User: How does this 63-residue minibinder sit on its target, an exonuclease domain-containing protein from Actinomycetes?

Target: MLSAHLDSGIPLVAYNASYDFTILDREAKRYGLDPLGDVRPVIDPLVIDKQVDRYRKGKRRLENAAAHYQVSLDNAHDASADAIAAGRIAQALARVHAEKLSMTALQLHDAQVLWAAEQAASFAAYLTSQGKKPFADDGTWPVR

Starting design: EIEFMRARINEDTYLYVAVIRDEDGNAVLALVSRKKAKDGKASEGTKDKTLEELLEEMKRIRR

Predicted starting complex, target first:
């Protein structure tokens, strides 16, 4: 079983990954380029954090998650700092929530597909309960 | 070892990719972020790619 997953390619880590990969896919197509194709496995610390620490109050922007997991986030001088921080938050999640995340990168990817959809549906149900119109975001992940 | 690259994917946006390589030079992980062009002066050592070049490199490391 596990050996069959060694051929799946390297993991891609991105905080709020659907935003990055959707725009990459759309811009590739808009310029007539061949897109990445099957974007798998992806590790998205935002989706994971919402799942494993569901009721933590406060914002979940990258800088908030970095502060929570005690990950250094360099200032705007290092333009790659966000990518590095996302990777370090993923490592912190694996350490802090090991019992919930003991799975392969492929299994984690497939779980995140379901978690992102559940998070979007839960938010839509909440908005409906408040008499508000549903958002257009259906939680499709990592590419819409 | 970390190799940094970026590409302008549209008028407003750069995509940044950090490729983590093992001691044999094989890619083992890629870290991805998006920055607005106004925020992202390239750090020393970051390789500027066209969108096409970035897509090809990402396909290569994912093989």

Advisor: The binder's third strand pairs with the target backbone at Pro11 and Val13. Its helix covers a nonpolar patch around target Leu24, Leu33 and Leu36, while binder Arg34 and Lys35 form salt bridges with target Asp20 and Asp82. All structures and binding outcomes here are computed, and none rests on an experiment.

User: Each trial alters the incumbent, the best design so far. What does p.Phe4Leu/p.Tyr16Phe/p.Ile61Val do to the starting binder?

Advisor: It is predicted to be neutral, so the start remains the incumbent. In the binder's sheet, Leu4 loses target Ile84 while Phe16 adds target Ser80, perhaps an even trade. Binder Val61 still meets target Ile10.

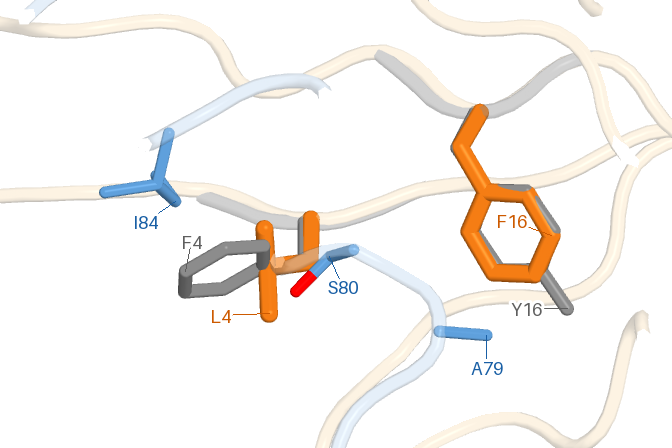
Changes p.Tyr16Phe and p.Phe4Leu, with old side chains gray, new ones orange, and target Ala79, Ser80 and Ile84 blue. Only one of the repeated predictions is pictured each time, with dashes for its possible hydrogen bonds; only those that persist from model to model count as bonds in the text.

User: What about p.Leu29Tyr/p.Arg34Met/p.Lys59Leu?

Advisor: Predicted affinity falls sharply. Binder Met34 trades the salt bridge to target Asp20 for nonpolar contact, and binder Leu59 cannot make lysine's hydrogen bonds to the target backbone at Asp34 and Pro35. Binder Tyr29 also loses target Val13.

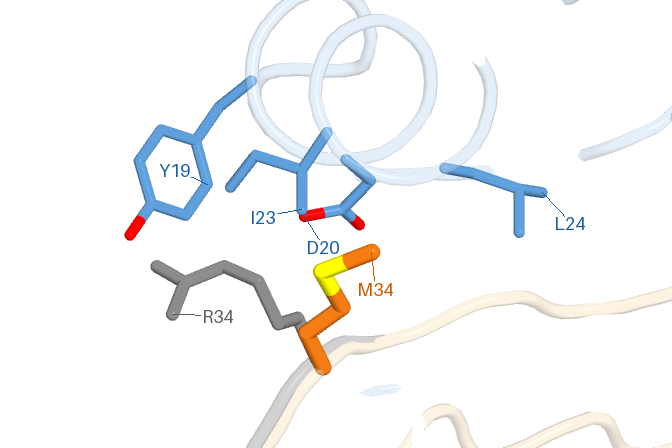
The change p.Arg34Met beside target Tyr19, Asp20, Ile23 and Leu24.

User: And p.Leu55Val/p.Lys59Trp/p.Arg62Val, in the helix?

Advisor: Computed binding goes far down. Binder Leu55 reaches target Leu24, Ala28, Leu33 and Leu36, but the shorter valine reaches only Leu33. Binder Val62 gives up arginine's hydrogen bonds to the target backbone, although Trp59 preserves lysine's.

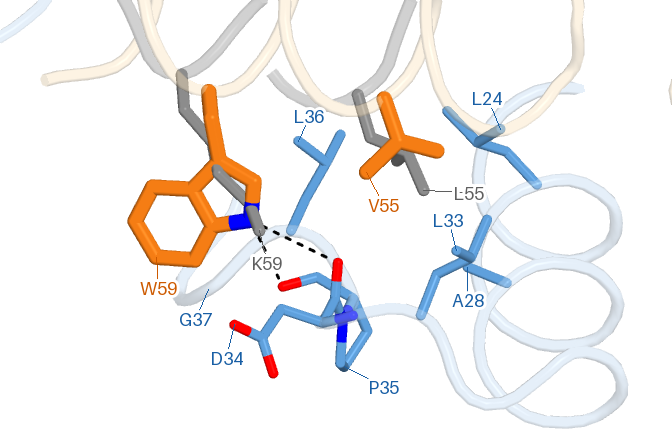
Changes p.Leu55Val and p.Lys59Trp near target Leu24, Ala28, Leu33 and Leu36.

User: How does p.Leu29Gly/p.Val32Met/p.Arg62Asn fare?

Advisor: It is predicted to be strongly deleterious. Binder Met32 keeps valine's contacts with target Val13 and Phe21. The cost may lie elsewhere: the binder's flexible Gly29 could loosen its strand, and its Asn62 loses target Leu12 and arginine's hydrogen bonds.

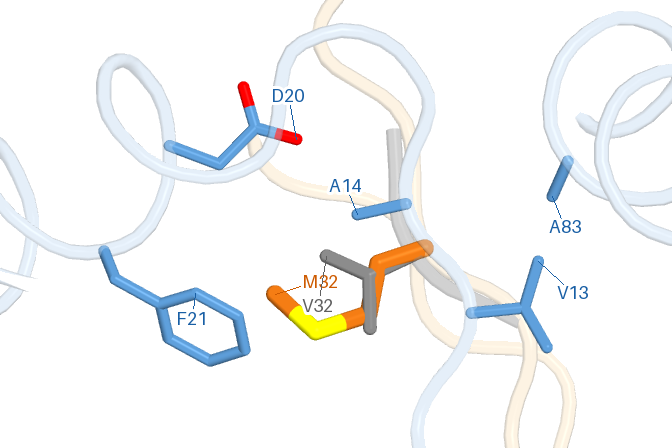
The change p.Val32Met with target Val13 and Phe21.

User: What happens with p.Leu15Met/p.Lys35Glu/p.Glu52His?

Advisor: Predicted affinity falls. Reversing the charge at binder position 35 removes the salt bridge to target Asp82, a plausible cause. Binder Met15 and His52 retain their target partners, Leu24 and Leu33.

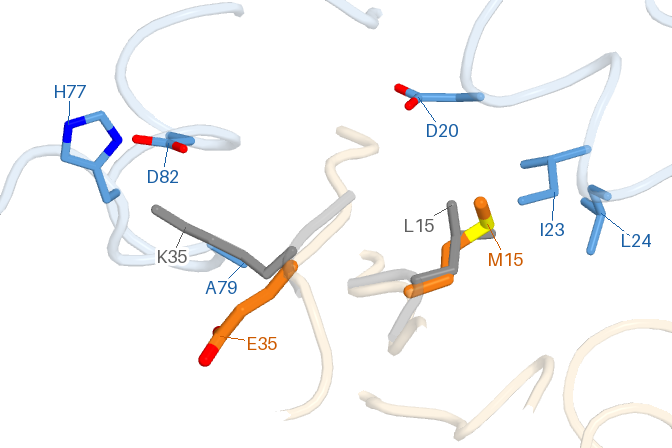
Changes p.Leu15Met and p.Lys35Glu near target Asp20, Leu24 and Asp82.

User: And p.Val28Thr/p.Leu29Val/p.Lys59Gln?

Advisor: Computed binding drops steeply. The pose shifts, and binder Val29 replaces Ala30 in pairing with target Val13, suggesting a slipped strand. Binder Thr28 gains a hydrogen bond to target Gln91, but the binder's Gln59 loses those that lysine makes.

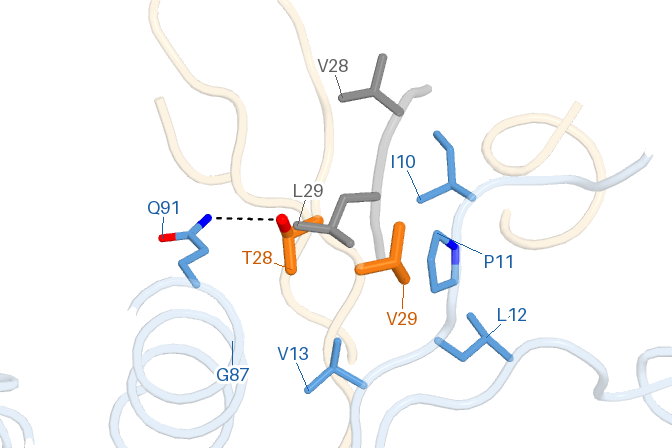
Changes p.Leu29Val and p.Val28Thr with target Leu12, Val13, Gly87 and Gln91.

User: What does p.Tyr16Ala/p.Leu31Ile/p.Lys59Gly do?

Advisor: Predicted affinity falls a long way. On the binder's pairing strand, Ile31 branches differently from leucine and misses target Ile84 and Gly87. Binder Gly59 loses lysine's hydrogen bonds and may loosen the helix, while Ala16 still touches target Ala79.

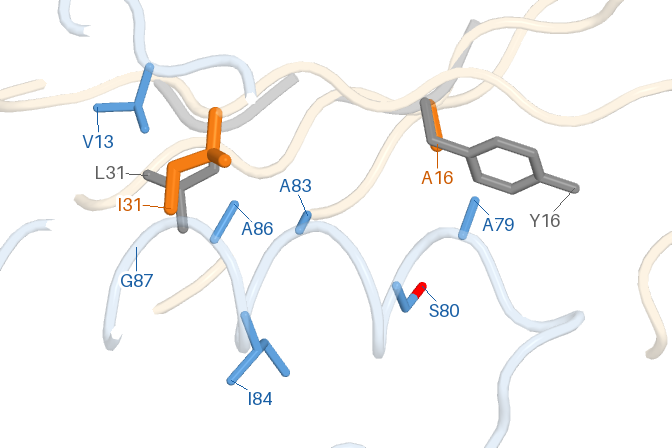
Changes p.Leu31Ile and p.Tyr16Ala among target Val13, Ala79, Ile84 and Gly87.

User: How about p.Leu15Val/p.Leu29Gly/p.Lys59Glu?

Advisor: This trial is predicted to be deleterious. Binder Val15 keeps target Leu24, while binder Gly29 loses target Val13 and may make the strand too flexible. Binder Glu59 bonds to the target backbone at Gly37 instead of Asp34 and Pro35, consistent with swapping a hydrogen-bond donor for an acceptor.

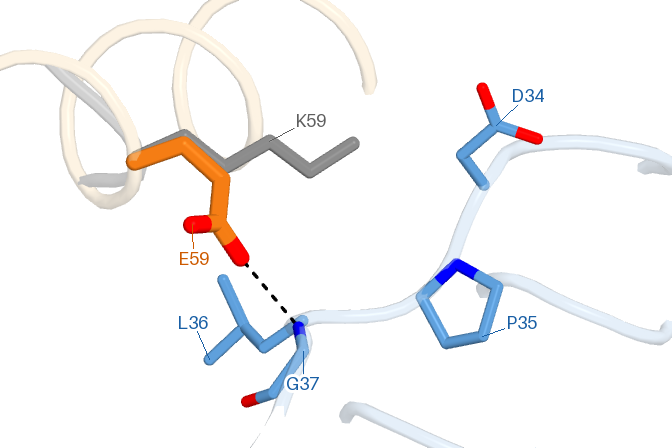
The change p.Lys59Glu beside target Asp34, Pro35, Leu36 and Gly37.

User: And p.Phe4Gln/p.Leu29Glu/p.Ser33Pro?

Advisor: Computed binding goes down sharply. The binder shifts, its Glu29 taking over Ala30's backbone pairing, and Pro33 abandons target Asp82 and Ala83 for Asp20. Proline lacks a backbone amide hydrogen and may distort the strand.

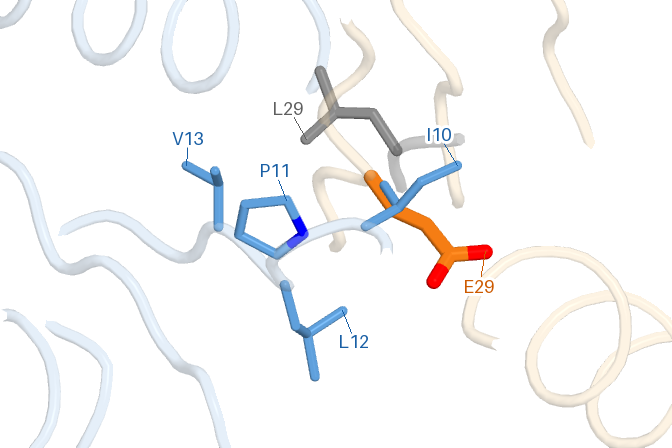
The change p.Leu29Glu alongside target Pro11, Leu12 and Val13.

User: What comes of p.Phe4Leu/p.Asn10Thr/p.Ala27Trp?

Advisor: Predicted affinity falls. Trp27, in a binder loop, gains contact with target Ile10, but the pose moves and binder Ala30 loses its bond to target Pro11. Binder Thr10 lacks asparagine's hydrogen bond to target Glu27, while binder Leu4 keeps phenylalanine's partners.

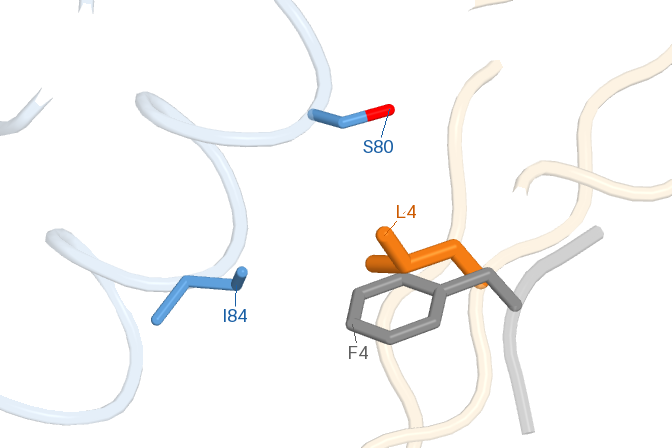
The change p.Phe4Leu with target Ser80 and Ile84.

User: And p.Phe4Leu/p.Leu51Phe/p.Leu55Lys?

Advisor: The combination is predicted to be deleterious. Binder Phe51 picks up target Leu24 and Ala28 as binder Lys55 leaves them for the target's Asp34 backbone; a charge probably suits that nonpolar patch poorly. Binder Lys59 loses its hydrogen bonds, and Leu4 misses target Ile84.

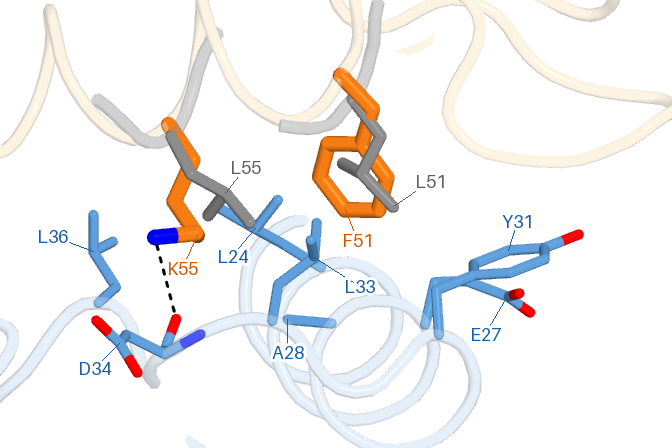
Changes p.Leu51Phe and p.Leu55Lys near target Leu24, Ala28, Leu33 and Asp34.

User: What about p.Ile9Glu/p.Ala30Arg/p.Arg34His?

Advisor: Computed binding drops drastically. No reliable pose emerges, so contacts cannot explain it. In the incumbent, Ile9 rests against target Ile23 and binder Ala30 pairs with the target backbone, settings that may resist charged side chains.

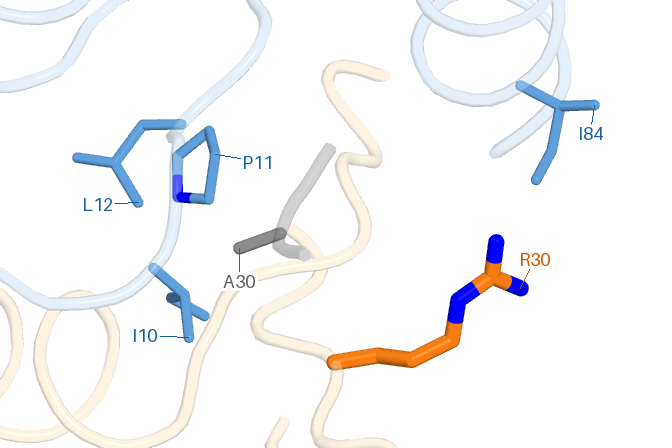
The change p.Ala30Arg laid onto the earlier design's pose, beside target Ile10, Pro11 and Leu12.

User: How does p.Arg34His/p.Gly40Ala/p.Lys41His fare?

Advisor: Predicted affinity rises, and all three changes enter the incumbent. Binder His34 keeps target Tyr19 and replaces the salt bridge to target Asp20 with close contact and a hydrogen bond. Binder loop residues Ala40 and His41 make no stable contact, so the compact ring at position 34 may be what helps, though its effect is not isolated.

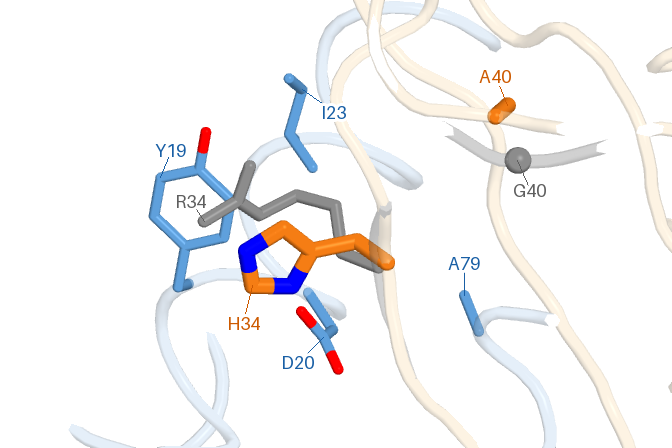
Changes p.Arg34His and p.Gly40Ala with target Tyr19, Asp20 and Ala79.

User: What does p.Phe4Ala/p.His34Arg/p.Arg62Met do to that incumbent?

Advisor: It is predicted to be highly deleterious. The binder shifts, and its restored Arg34 pairs with target Asp82 rather than Asp20. Binder Ala4 falls short of target Ile84, while binder Met62 keeps target Leu12 but lacks arginine's hydrogen bonds.

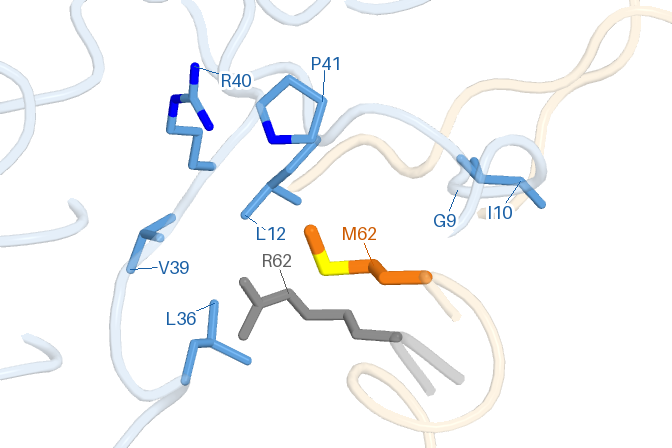
The change p.Arg62Met near target Leu12 and Leu36.

User: And p.Tyr16His/p.His34Arg/p.Ser43Ala?

Advisor: Computed binding goes down. Binder Arg34 again turns to target Asp82 in a shifted pose, leaving Tyr19 and Asp20. Binder His16 keeps target Ala79, and a new backbone bond from binder Ala43 to target Ser80 apparently fails to compensate.

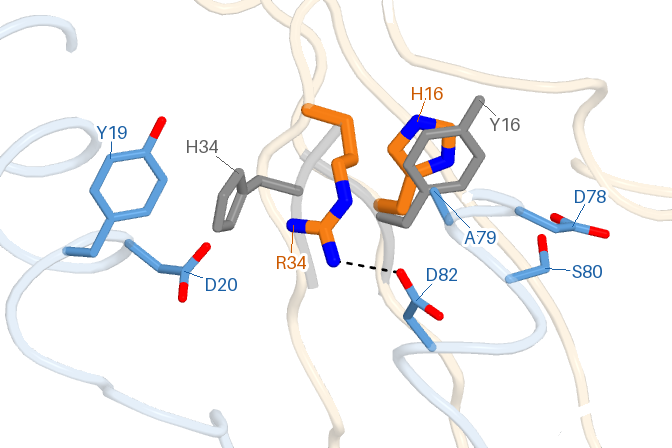
Changes p.His34Arg and p.Tyr16His among target Tyr19, Asp20, Ala79 and Asp82.

User: What happens with p.Ile2Trp/p.Val28Trp/p.Ile61Tyr?

Advisor: Predicted affinity falls steeply. Binder Trp28 reaches new target residues, including Leu6, Ala90 and Gln91, but its bulk may displace the strand, since the pose shifts and binder Leu29 now pairs with target Pro11. Binder Trp2 finds no lasting partner, and Tyr61 stays against target Ile10.

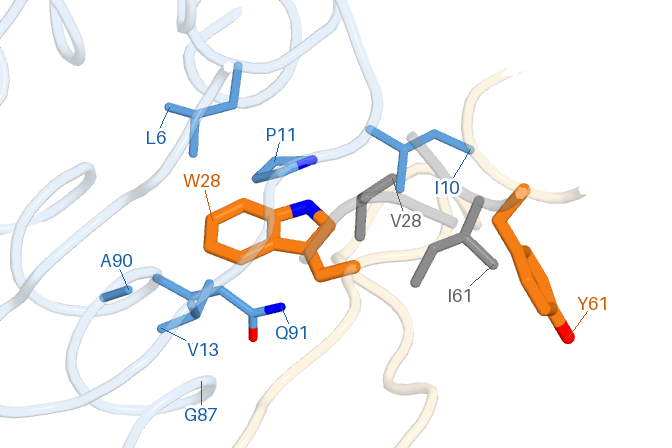
Changes p.Val28Trp and p.Ile61Tyr near target Leu6, Ile10 and Gln91, with the old binder laid onto the new pose.

User: And p.Ile2Val/p.Ala30Tyr/p.Lys59Arg?

Advisor: Together they are predicted to be deleterious. Binder Tyr30 keeps the backbone pairing and adds target Ile10 and Leu12, but binder Arg62 loses Leu12, perhaps crowded out by the ring. Binder Arg59 still bonds to target Asp34 but lets go of Pro35 and Leu36, and binder Val2 has no consistent partner.

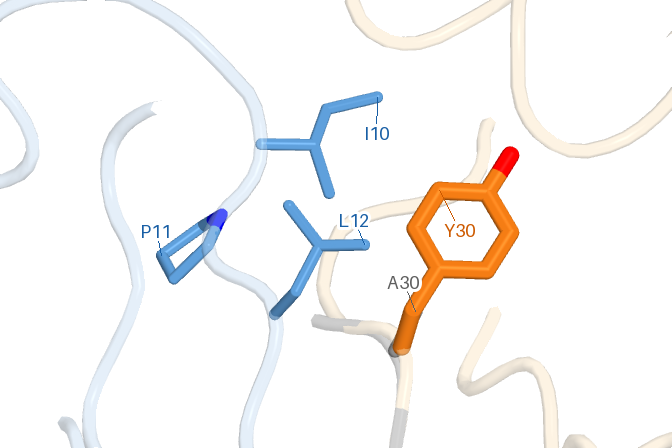
The change p.Ala30Tyr beside target Ile10, Pro11 and Leu12.

User: How about p.Tyr16Phe/p.Ala27Pro/p.Leu29Ala?

Advisor: This set is predicted to be beneficial and joins the incumbent. Binder Phe16 adds target Ser80, while binder Pro27 and Ala29 only graze the target. Binder Ser33 and His41 gain hydrogen bonds to the target backbone at Ala83 and Ala79. A stiffer loop or smaller side chain may let the sheet settle, but no single change can take the credit.

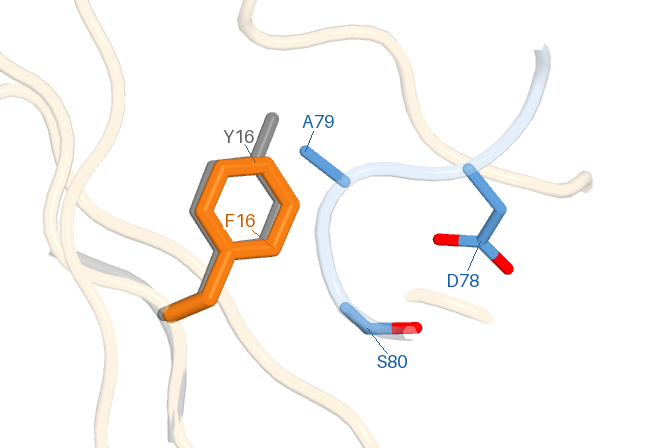
The change p.Tyr16Phe with target Asp78, Ala79 and Ser80.

User: And p.Ile9Met/p.Leu15Gln/p.Ala42Leu?

Advisor: Computed binding goes far down. Binder Gln15 gains a hydrogen bond to the target's Asp20 backbone but loses leucine's nonpolar contact with target Leu24, probably a poor trade. Binder Met9 extends to that same Leu24, Leu42 in the binder loop makes no firm contact, and binder Ser33 loses its bond to target Ala83.

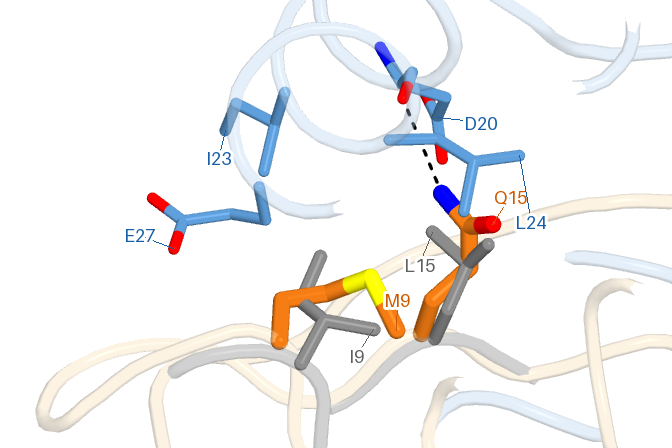
Changes p.Ile9Met and p.Leu15Gln near target Asp20, Ile23, Leu24 and Glu27.

User: Which design comes out best overall?

Advisor: The incumbent carrying p.Tyr16Phe/p.Ala27Pro/p.Leu29Ala/p.Arg34His/p.Gly40Ala/p.Lys41His. It is predicted to bind better than the start, with a confidently modelled interface.

Final design: EIEFMRARINEDTYLFVAVIRDEDGNPVAALVSHKKAKDAHASEGTKDKTLEELLEEMKRIRR

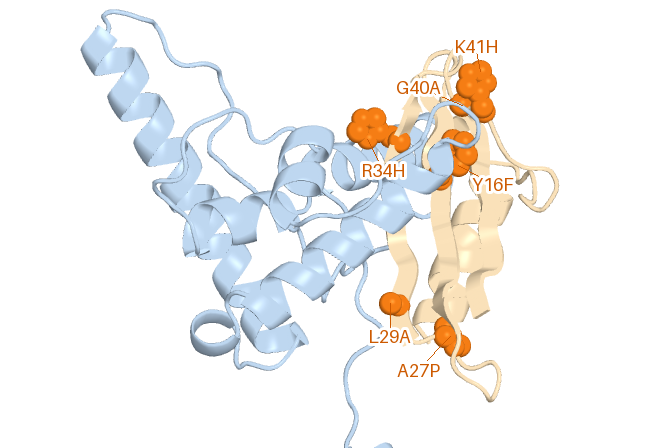
The whole final complex, with the target pale blue, the binder pale orange, and side chains that differ from the start as orange spheres.

User: What does this target want from a binder?

Advisor: The predictions favor a strand held in register, with binder Ala30 and Val32 pairing with the target backbone and Leu31 reaching target Ile84. They also favor sizeable nonpolar side chains: binder Phe4 and Phe16 around target Ser80, and binder Ile9, Leu15, Leu51 and Leu55 over the patch formed by target Ile23, Leu24, Leu33 and Leu36.

Polar contacts complete the interface. Binder His34 bonds to target Asp20, binder Asn10 to target Glu27, and binder Lys35 to target Asp82, while the binder's Lys59 and Arg62 donate hydrogen bonds to the backbone of a target loop.

Because the changes come in groups, each preference is an inference. The predictions argue against bulky aromatics at binder positions 27 to 30, glycine or proline within the pairing strand, a polar residue at 15, a short or charged one at 55, an acid at 35, and replacing the donors at 59 and 62.